# Side-chain replacements in a minibinder against an ECF-type sigma factor

The target was an ECF-type sigma factor from Pseudomonadota: MSFESDLLAILPRLRRFAASLSRDRADADDLCQAALEKALRARDQWQPGTRLDSWMYRIMRNLWIDEGRSRQRAARTFAPEEAGEHVGHAGDRDVEAHVMLSDVDRAMHGLPDEQREAIALVLVEGLSYKEAAEVLDIPMGTLTSRLVRGRGALIELLGEAA

The starting design was an 84-residue helical minibinder: GISPEEVEEEAEEAIEAIKYVELDGAFIYNLLQQLKSLGPTKEDFDEFIEAVLESAATDSPKEKRKALRRMLRIVNRAERRAAQ

Here is the predicted structure of the unmutated complex.
């Protein structure tokens, strides 16, 4: 099978992982596209016989980290006073109709980044603890601690959606 | 090789599959695998399965969230025990 066909076969999982990391659909689509472009350019670096999905998750996670650092540097120093009606709050609920999120997806986006990525790799994508720790480049004990804290936080977040 | 028409059809099917990927199902399945890997007690396993069945038996989002919270608590309990 061609490398491109193999990528297409796992694309649904790649889009799901991107959606778990990113704040919204547009960012997730951009992340997934950037990861595919990088994988195609770097295809000779992938070792045949190893898991393509794990390699792609690593690429995607690294791009996501770089994007996050860029957003932090972009500074959040704008503060326009909207003398016009900041009280115009009534329309915001209709905007949310664009996103059909599950309770799990919503709760996961309430997690700190490190907990969310660990939960996504293990509980959404089904990687073993060893595989996920390798993707994240962290010790197994650190992964386990993030999973315990992440599940604990999800318990609280799922209760708030009542 | 593969014809261009077949490639286009596979791409369209993959795009449609992405649109309908169910996160909650994968999450519950992987929680069960995680629980099994932790050496659960019979009580842990039975409680987890009960929560899965309760989630499947309802369309209420609130009841599904309660079941998910129970599943998560069971896995956390099992992991704390395994770490001792």
């Amino acid at each position: 099978m061609s490398f491109e066909s193999d990528l297409l076969a796992i694309l649904p999982r790649l889009r799901r992982f991107a959606a778990s990391l990113s704040r919204d659909r547009a960012d997730a689509d951009d992340l997934c596209q950037a990861a595919l472009e990088k994988a195609l350019r770097a295809r000779d670096q992938w070792q045949p016989g190893t898991r393509l999905d794990s390699w792609m998750y690593r690429i995607m996670r690294n791009l996501w980290i770089d994007e996050g650092r860029s957003r932090q540097r972009a500074a959040r120093t704008f503060a326009p006073e909207e003398a016009g009606e900041h009280v115009g709050h009534a329309g915001d609920r209709d905007v949310e109709a664009h996103v059909m999120l599950s309770d799990v997806d919503r709760a996961m986006h309430g997690l700190p980044d490190e907990q969310r990525e660990a939960i996504a790799l293990v509980l959404v994508e089904g990687l073993s603890y060893k595989e996920a720790a390798e993707v994240l480049d962290i010790p197994m004990g650190t992964l386990t601690s993030r999973l315990v804290r992440g599940r604990g936080a999800l318990i609280e977040l799922l209760g708030e959606a009542a | 090789g593969i014809s261009p028409e077949e490639v286009e059809e596979e791409a369209e099917e993959a795009i449609e599959a992405i649109k309908y990927v169910e996160l909650d199902g994968a999450f519950i399945y992987n929680l069960l695998q995680q629980l099994k890997s932790l050496g659960p007690t019979k009580e842990d396993f039975d409680e987890f399965i009960e929560a899965v069945l309760e989630s499947a038996a309802t369309d209420s989002p609130k009841e599904k969230r309660k079941a998910l919270r129970r599943m998560l608590r069971i896995v956390n309990r099992a992991e704390r025990r395994a770490a001792q």

The site was largely helical. It combined hydrophobic target residues, including Val104, Leu123, Ile155 and Leu158, with the polar groups of Asp103, Asp105, Tyr129 and Arg151. Binder helix 2 lay against the target around Leu123, while helix 4 followed the target from Thr144 to Ala161. All structures and effects on binding described here came from computational prediction, not from laboratory measurement.

1. With Q34V, the binder was predicted to bind the target far more readily than the starting design. Gln34, on binder helix 2, had touched target Leu123 and Tyr129 and hydrogen-bonded to Tyr129 and Arg151. Valine kept only the packing against Tyr129. A compact nonpolar group may have suited that ring better than a flexible amide, although the contacts alone did not explain so large a gain. The replacement was carried forward.

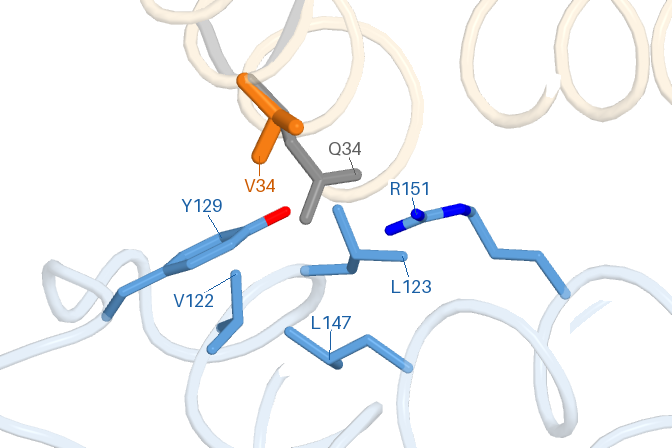
Q34V, with the old side chain in gray, the new one in orange, and target Val122, Leu123, Tyr129, Leu147 and Arg151 in blue. Here and below, any dashes link polar atoms that lie close in one sampled model; a bond that most other predictions lack is treated as absent in the text.

2. The E10L mutant was expected to be better able to bind than the best design so far. Neither glutamate nor leucine at this helix 1 position made a steady contact with the target. Elsewhere, binder Arg65 no longer sat near the like charge of target Arg106, but nothing directly linked that change to the replacement, so the cause of the gain remained unclear. E10L was kept alongside Q34V.

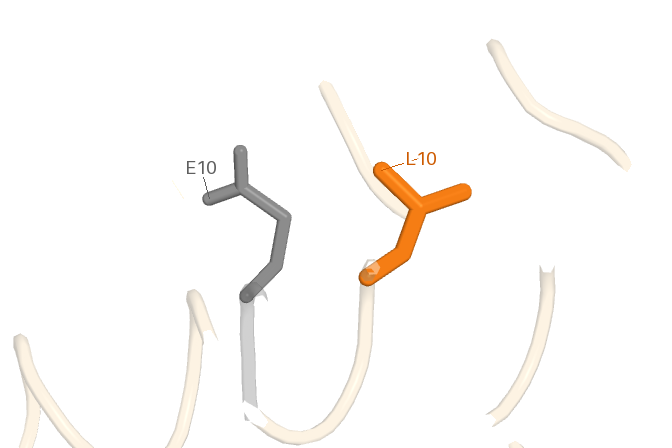
E10L, with the old binder superposed on the new pose and no target residue near enough to draw.

3. The computed effect of N76I was a large loss of binding relative to the best design so far. Asn76, on binder helix 4, had hydrogen-bonded to target Arg151 and the backbone of Val148. Isoleucine merely rested against Arg151, and binder Glu79 also lost its hold on target Tyr129. The position seemed to need hydrogen bonds that a hydrocarbon side chain could not supply, and Asn76 stayed.

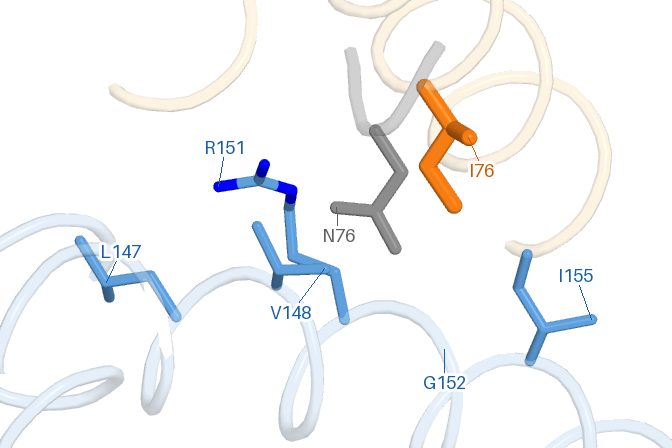
N76I beside target Leu147, Val148, Arg151, Gly152 and Ile155.

4. Computationally, the binder carrying L23G bound comparably to the best design so far. Binder Leu23, in a loop, had touched the target in the starting design but by now had no steady contact, and glycine made none either. Its neighbor Asp24 stopped touching target Val104 at no evident cost. The replacement was not adopted.

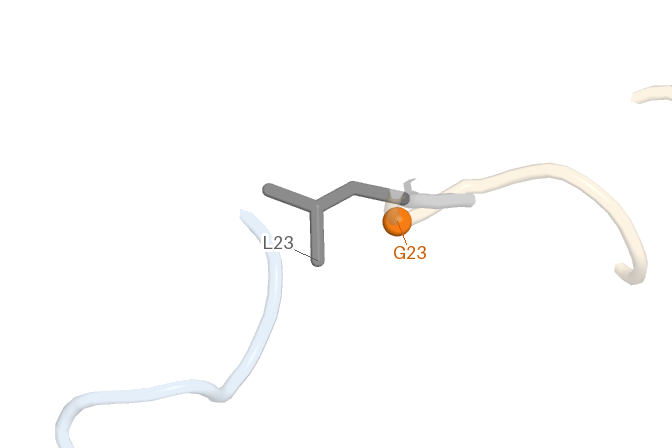
L23G, with no target residue close enough to be shown.

5. With D24W+R65L+R69V+V75Y applied, predicted binding was greatly reduced, and the binder could not be placed reliably. Binder Asp24 had hydrogen-bonded to target Ser102, while Val75 had leaned on target Arg151. Binder Arg65 and Arg69 had bonded to the target backbone at Ala161 and Ile155, respectively, with Arg65 also pairing with Asp103. Losing polar contacts and adding two bulky rings could both have hurt, but no single replacement could be blamed. All four were dropped.

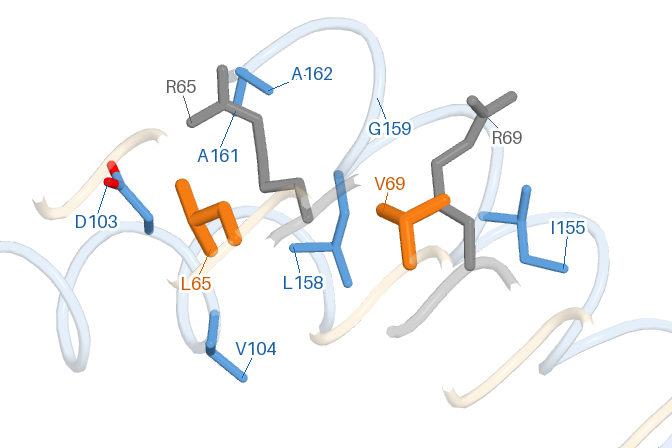
R65L+R69V near target Asp103, Ile155, Leu158, Gly159 and Ala161.

6. With N76E, the modelled binder appeared to bind less tightly than the best design so far. Glutamate made neither of asparagine's hydrogen bonds and only grazed target Gly152 and Ile155, and binder Glu79 again lost target Tyr129. The new carboxylate formed no salt bridge with nearby target Arg151. This suggested that the length and bonding geometry of the amide mattered more than polarity alone, and asparagine was retained.

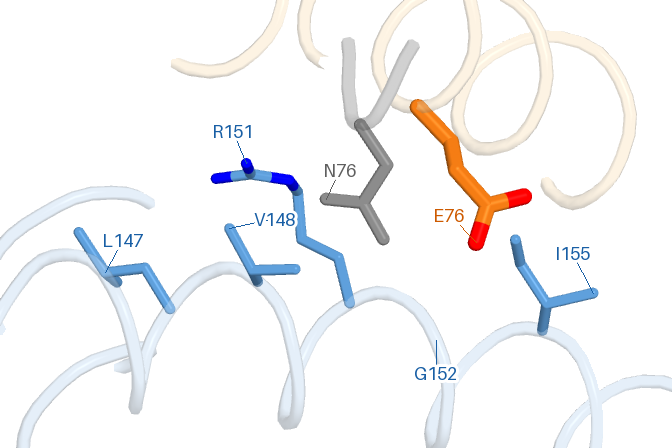
N76E with target Val148, Arg151, Gly152 and Ile155.

7. Given L72T, the binder was predicted to bind far less readily. Leu72, on binder helix 4, had nestled against target Arg151, Leu154 and Ile155. Threonine reached only Arg151 and Ile155, and binder Arg65 came away from target Leu158. Renewed contacts from binder Leu23 did not compensate. The smaller, more polar side chain probably covered this hydrophobic patch poorly, and threonine is also less favorable in a helix. The mutant was set aside.

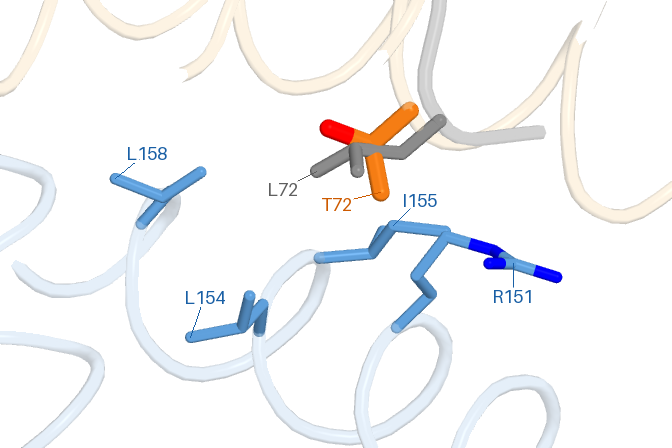
L72T among target Arg151, Leu154, Ile155 and Leu158.

8. The N30I+R65I+R69Y+V75Q mutant was expected to be much less able to bind, and it gave no trustworthy pose. Asn30, on binder helix 2, had hydrogen-bonded to the backbone of target Leu123 and Val124, which an isoleucine side chain cannot do. The two binder arginines that bonded to the target backbone were also gone, and position 75 became polar. These effects could not be separated, and none of the replacements was kept.

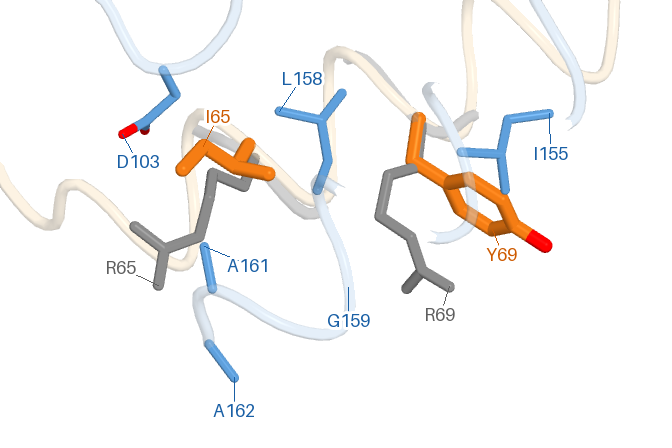
R65I+R69Y superposed on the earlier pose, with target Asp103, Ile155, Leu158 and Ala161.

9. For F27W+R65F+R73K+E79K, computed engagement fell far below that of the best design so far, with no dependable binding arrangement. Binder Phe27 had contacted target Val104 and Leu123, and binder Arg73 had touched target Ile155. Binder Arg65 and Glu79 had formed salt bridges with target Asp103 and Arg151, respectively. A lysine facing Arg151 was a plausible source of repulsion, though this mutant did not isolate it. The set was discarded.

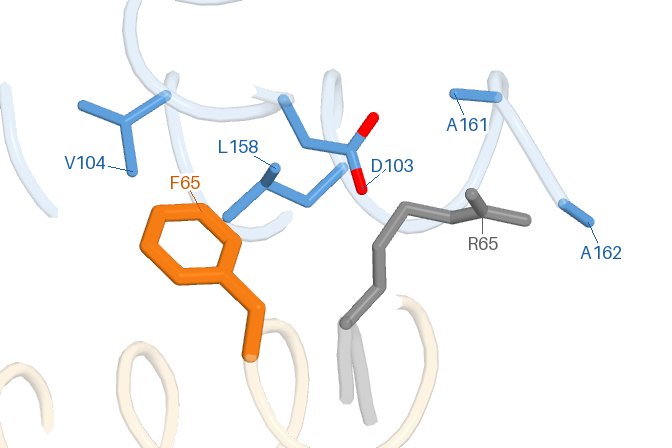
R65F overlaid on the earlier pose, near target Asp103, Val104, Leu158 and Ala161.

10. Computationally, the binder carrying A26E+F27K+F45L+L53K bound more favorably than the best design so far. On binder helix 2, Ala26 had only brushed target Leu123, whereas Glu26 formed a salt bridge with target Arg16. Binder Lys27 preserved phenylalanine's packing against target Val104 and Leu123 and added a salt bridge to Asp105. Binder positions 45 and 53, on helix 3, had no steady target contact before or after. The new charge pairs offered the likeliest explanation, but no replacement was tested alone. All four were carried forward.

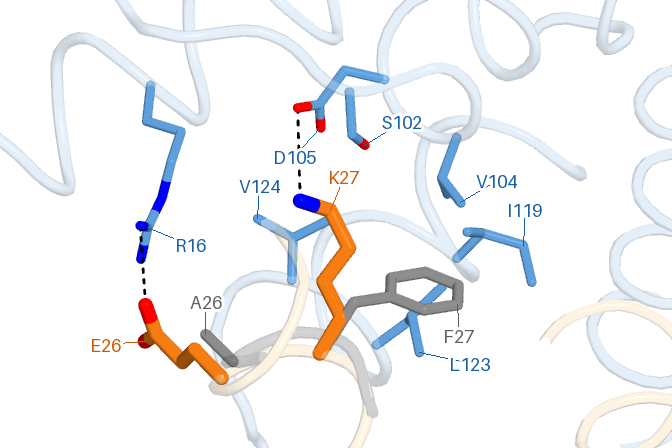
A26E+F27K with target Arg16, Val104, Asp105 and Leu123.

11. With E79R applied, binding was predicted to be sharply reduced, and no reliable pose emerged. Glu79, on binder helix 4, had paired with target Arg151, hydrogen-bonded to Tyr129 and lain against Thr144 and Val148. Reversing its charge presumably turned attraction to Arg151 into repulsion, consistent with the earlier mutant containing E79K. Glu79 stayed.

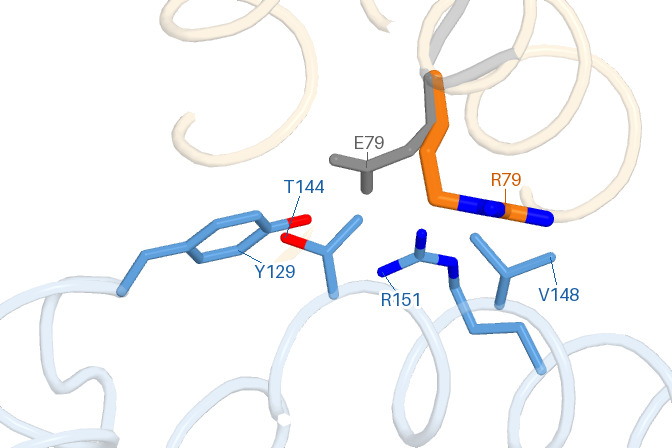
E79R placed on the earlier pose, beside target Tyr129, Thr144, Val148 and Arg151.

12. With N76L, the binder appeared in the model to bind far less tightly. The hydrogen bonds from binder Asn76 to target Val148 and Arg151 vanished, and the binder adopted a different pose, with Leu76 against target Leu11, Gln33 and Leu36 and its backbone bonded to target Arg15. As with isoleucine and glutamate, losing the short amide seemed to remove an anchor for helix 4. The replacement was rejected.

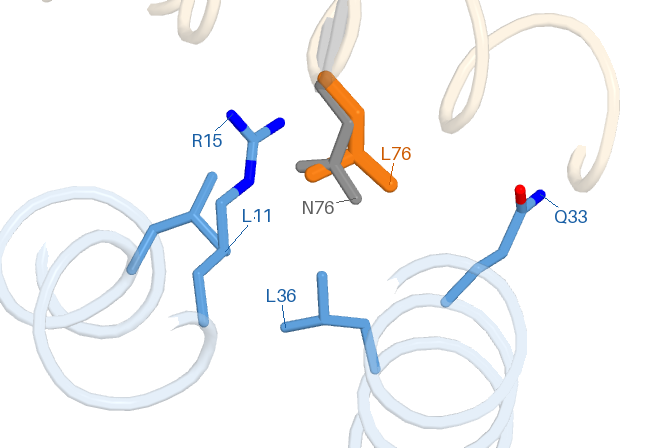
N76L, with the old binder superposed on the new pose beside target Leu11, Arg15, Gln33 and Leu36.

13. Carrying L72W, the binder was predicted to bind about as before. In the best design so far, binder Leu72 touched target Arg151 and Ile155. Tryptophan kept both and also reached target Val104, Leu154 and Leu158. Taken with the threonine result, this suggested that the patch needed a substantial hydrophobic group but that leucine already sufficed. Leu72 was retained.

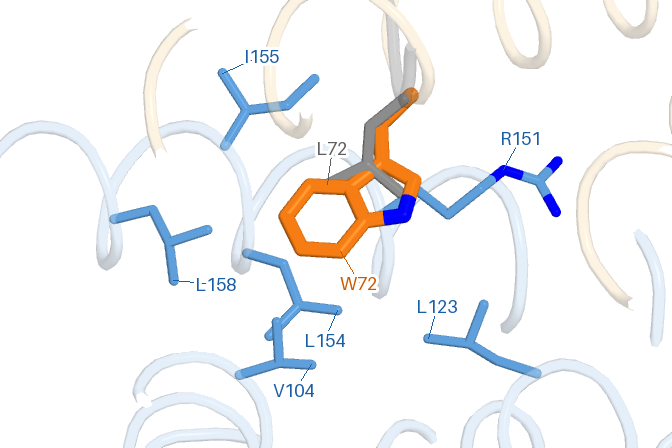
L72W among target Val104, Arg151, Leu154, Ile155 and Leu158.

14. The L23D+D24G+K27F+A78V mutant was expected to be about as able to bind as the best design so far. The binder loop traded its contacts with target Ser102 for hydrogen bonds from Asp23 to the target backbone at Val99, Met100 and Leu101. Binder Phe27 lay against target Val104, Leu123 and Val124 but gave up the Asp105 salt bridge, and binder position 78 stayed out of contact. Gains and losses may have cancelled, and the set was not kept.

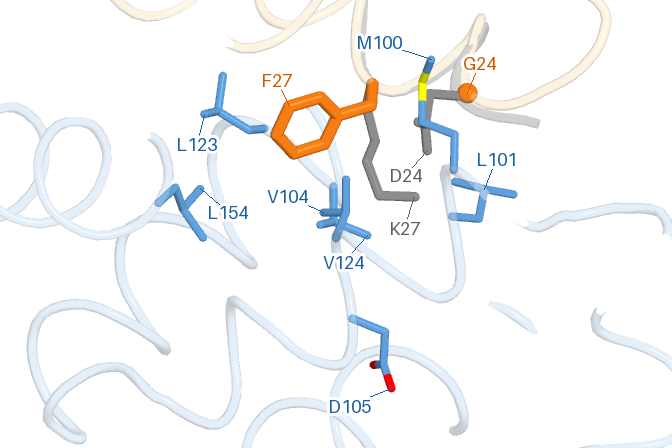
D24G+K27F with target Met100, Leu101, Val104, Asp105, Leu123 and Val124.

15. For L23D alone, computed engagement was comparable to that of the best design so far. Binder Leu23 had touched target Ser102, whereas aspartate found no steady partner, and binder Asp24 lost its hydrogen bond to that serine. The backbone bonds seen in the previous mutant thus seemed to depend on the accompanying replacements. Leu23 stayed.

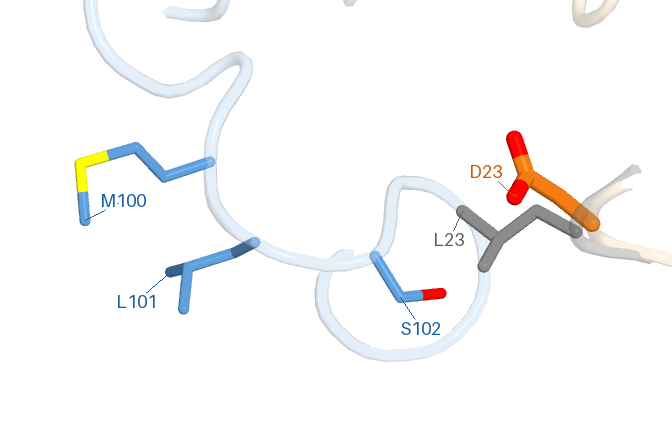
L23D near target Met100, Leu101 and Ser102.

16. Computationally, the binder carrying R65D bound about as well as the best design so far. Arg65, on binder helix 4, had formed a salt bridge with target Asp103 and a hydrogen bond to the backbone of Leu158. Aspartate still touched both residues, but it lost those bonds and put a like charge beside Asp103. The contacts did not explain this tolerance, although solvent may have screened the charges. The replacement was not adopted.

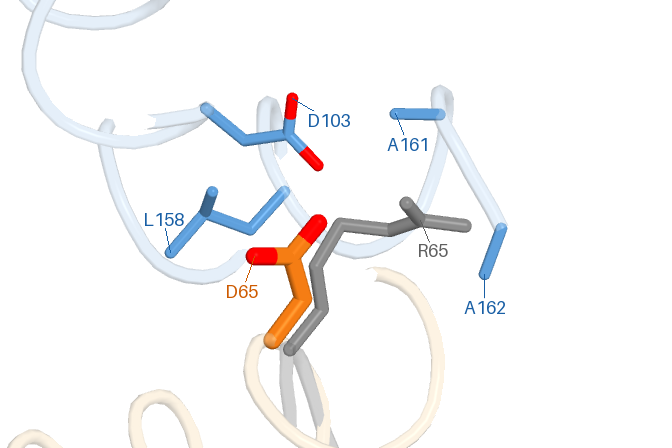
R65D beside target Asp103, Leu158, Ala161 and Ala162.

The best design overall was mutant 10, which carried E10L+A26E+F27K+Q34V+F45L+L53K and was predicted to bind far better than the start, with a confidently modelled interface.

Its sequence was: GISPEEVEELAEEAIEAIKYVELDGEKIYNLLQVLKSLGPTKEDLDEFIEAVKESAATDSPKEKRKALRRMLRIVNRAERRAAQ

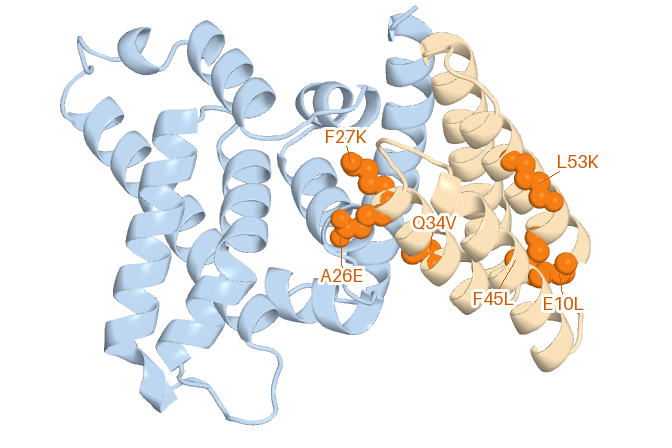
The final complex, with the target in pale blue, the binder in pale orange and the side chains that differ from the start as orange spheres.

Against this target, the predictions favored three residues on binder helix 4 gathered around target Arg151. They called for a large hydrophobic side chain at position 72, either leucine or tryptophan, for asparagine at 76 to bond with Arg151 and the target backbone, and for glutamate at 79 to engage target Arg151 and Tyr129. On binder helix 2, they preferred compact, nonpolar valine to glutamine at 34. Glutamate at 26 and lysine at 27, facing target Arg16 and Asp105, were favored as part of a group. Binder Asn30 and Arg69 bonded to the target backbone and seemed worth preserving, though neither was replaced alone.

The predictions were indifferent to the single replacements at binder positions 23 and 65, and favored leucine at 10 for no clear reason. They argued against a small polar residue at 72, a hydrophobic or acidic residue at 76, a positive charge at 79, and stripping several polar contacts from helix 4 at once.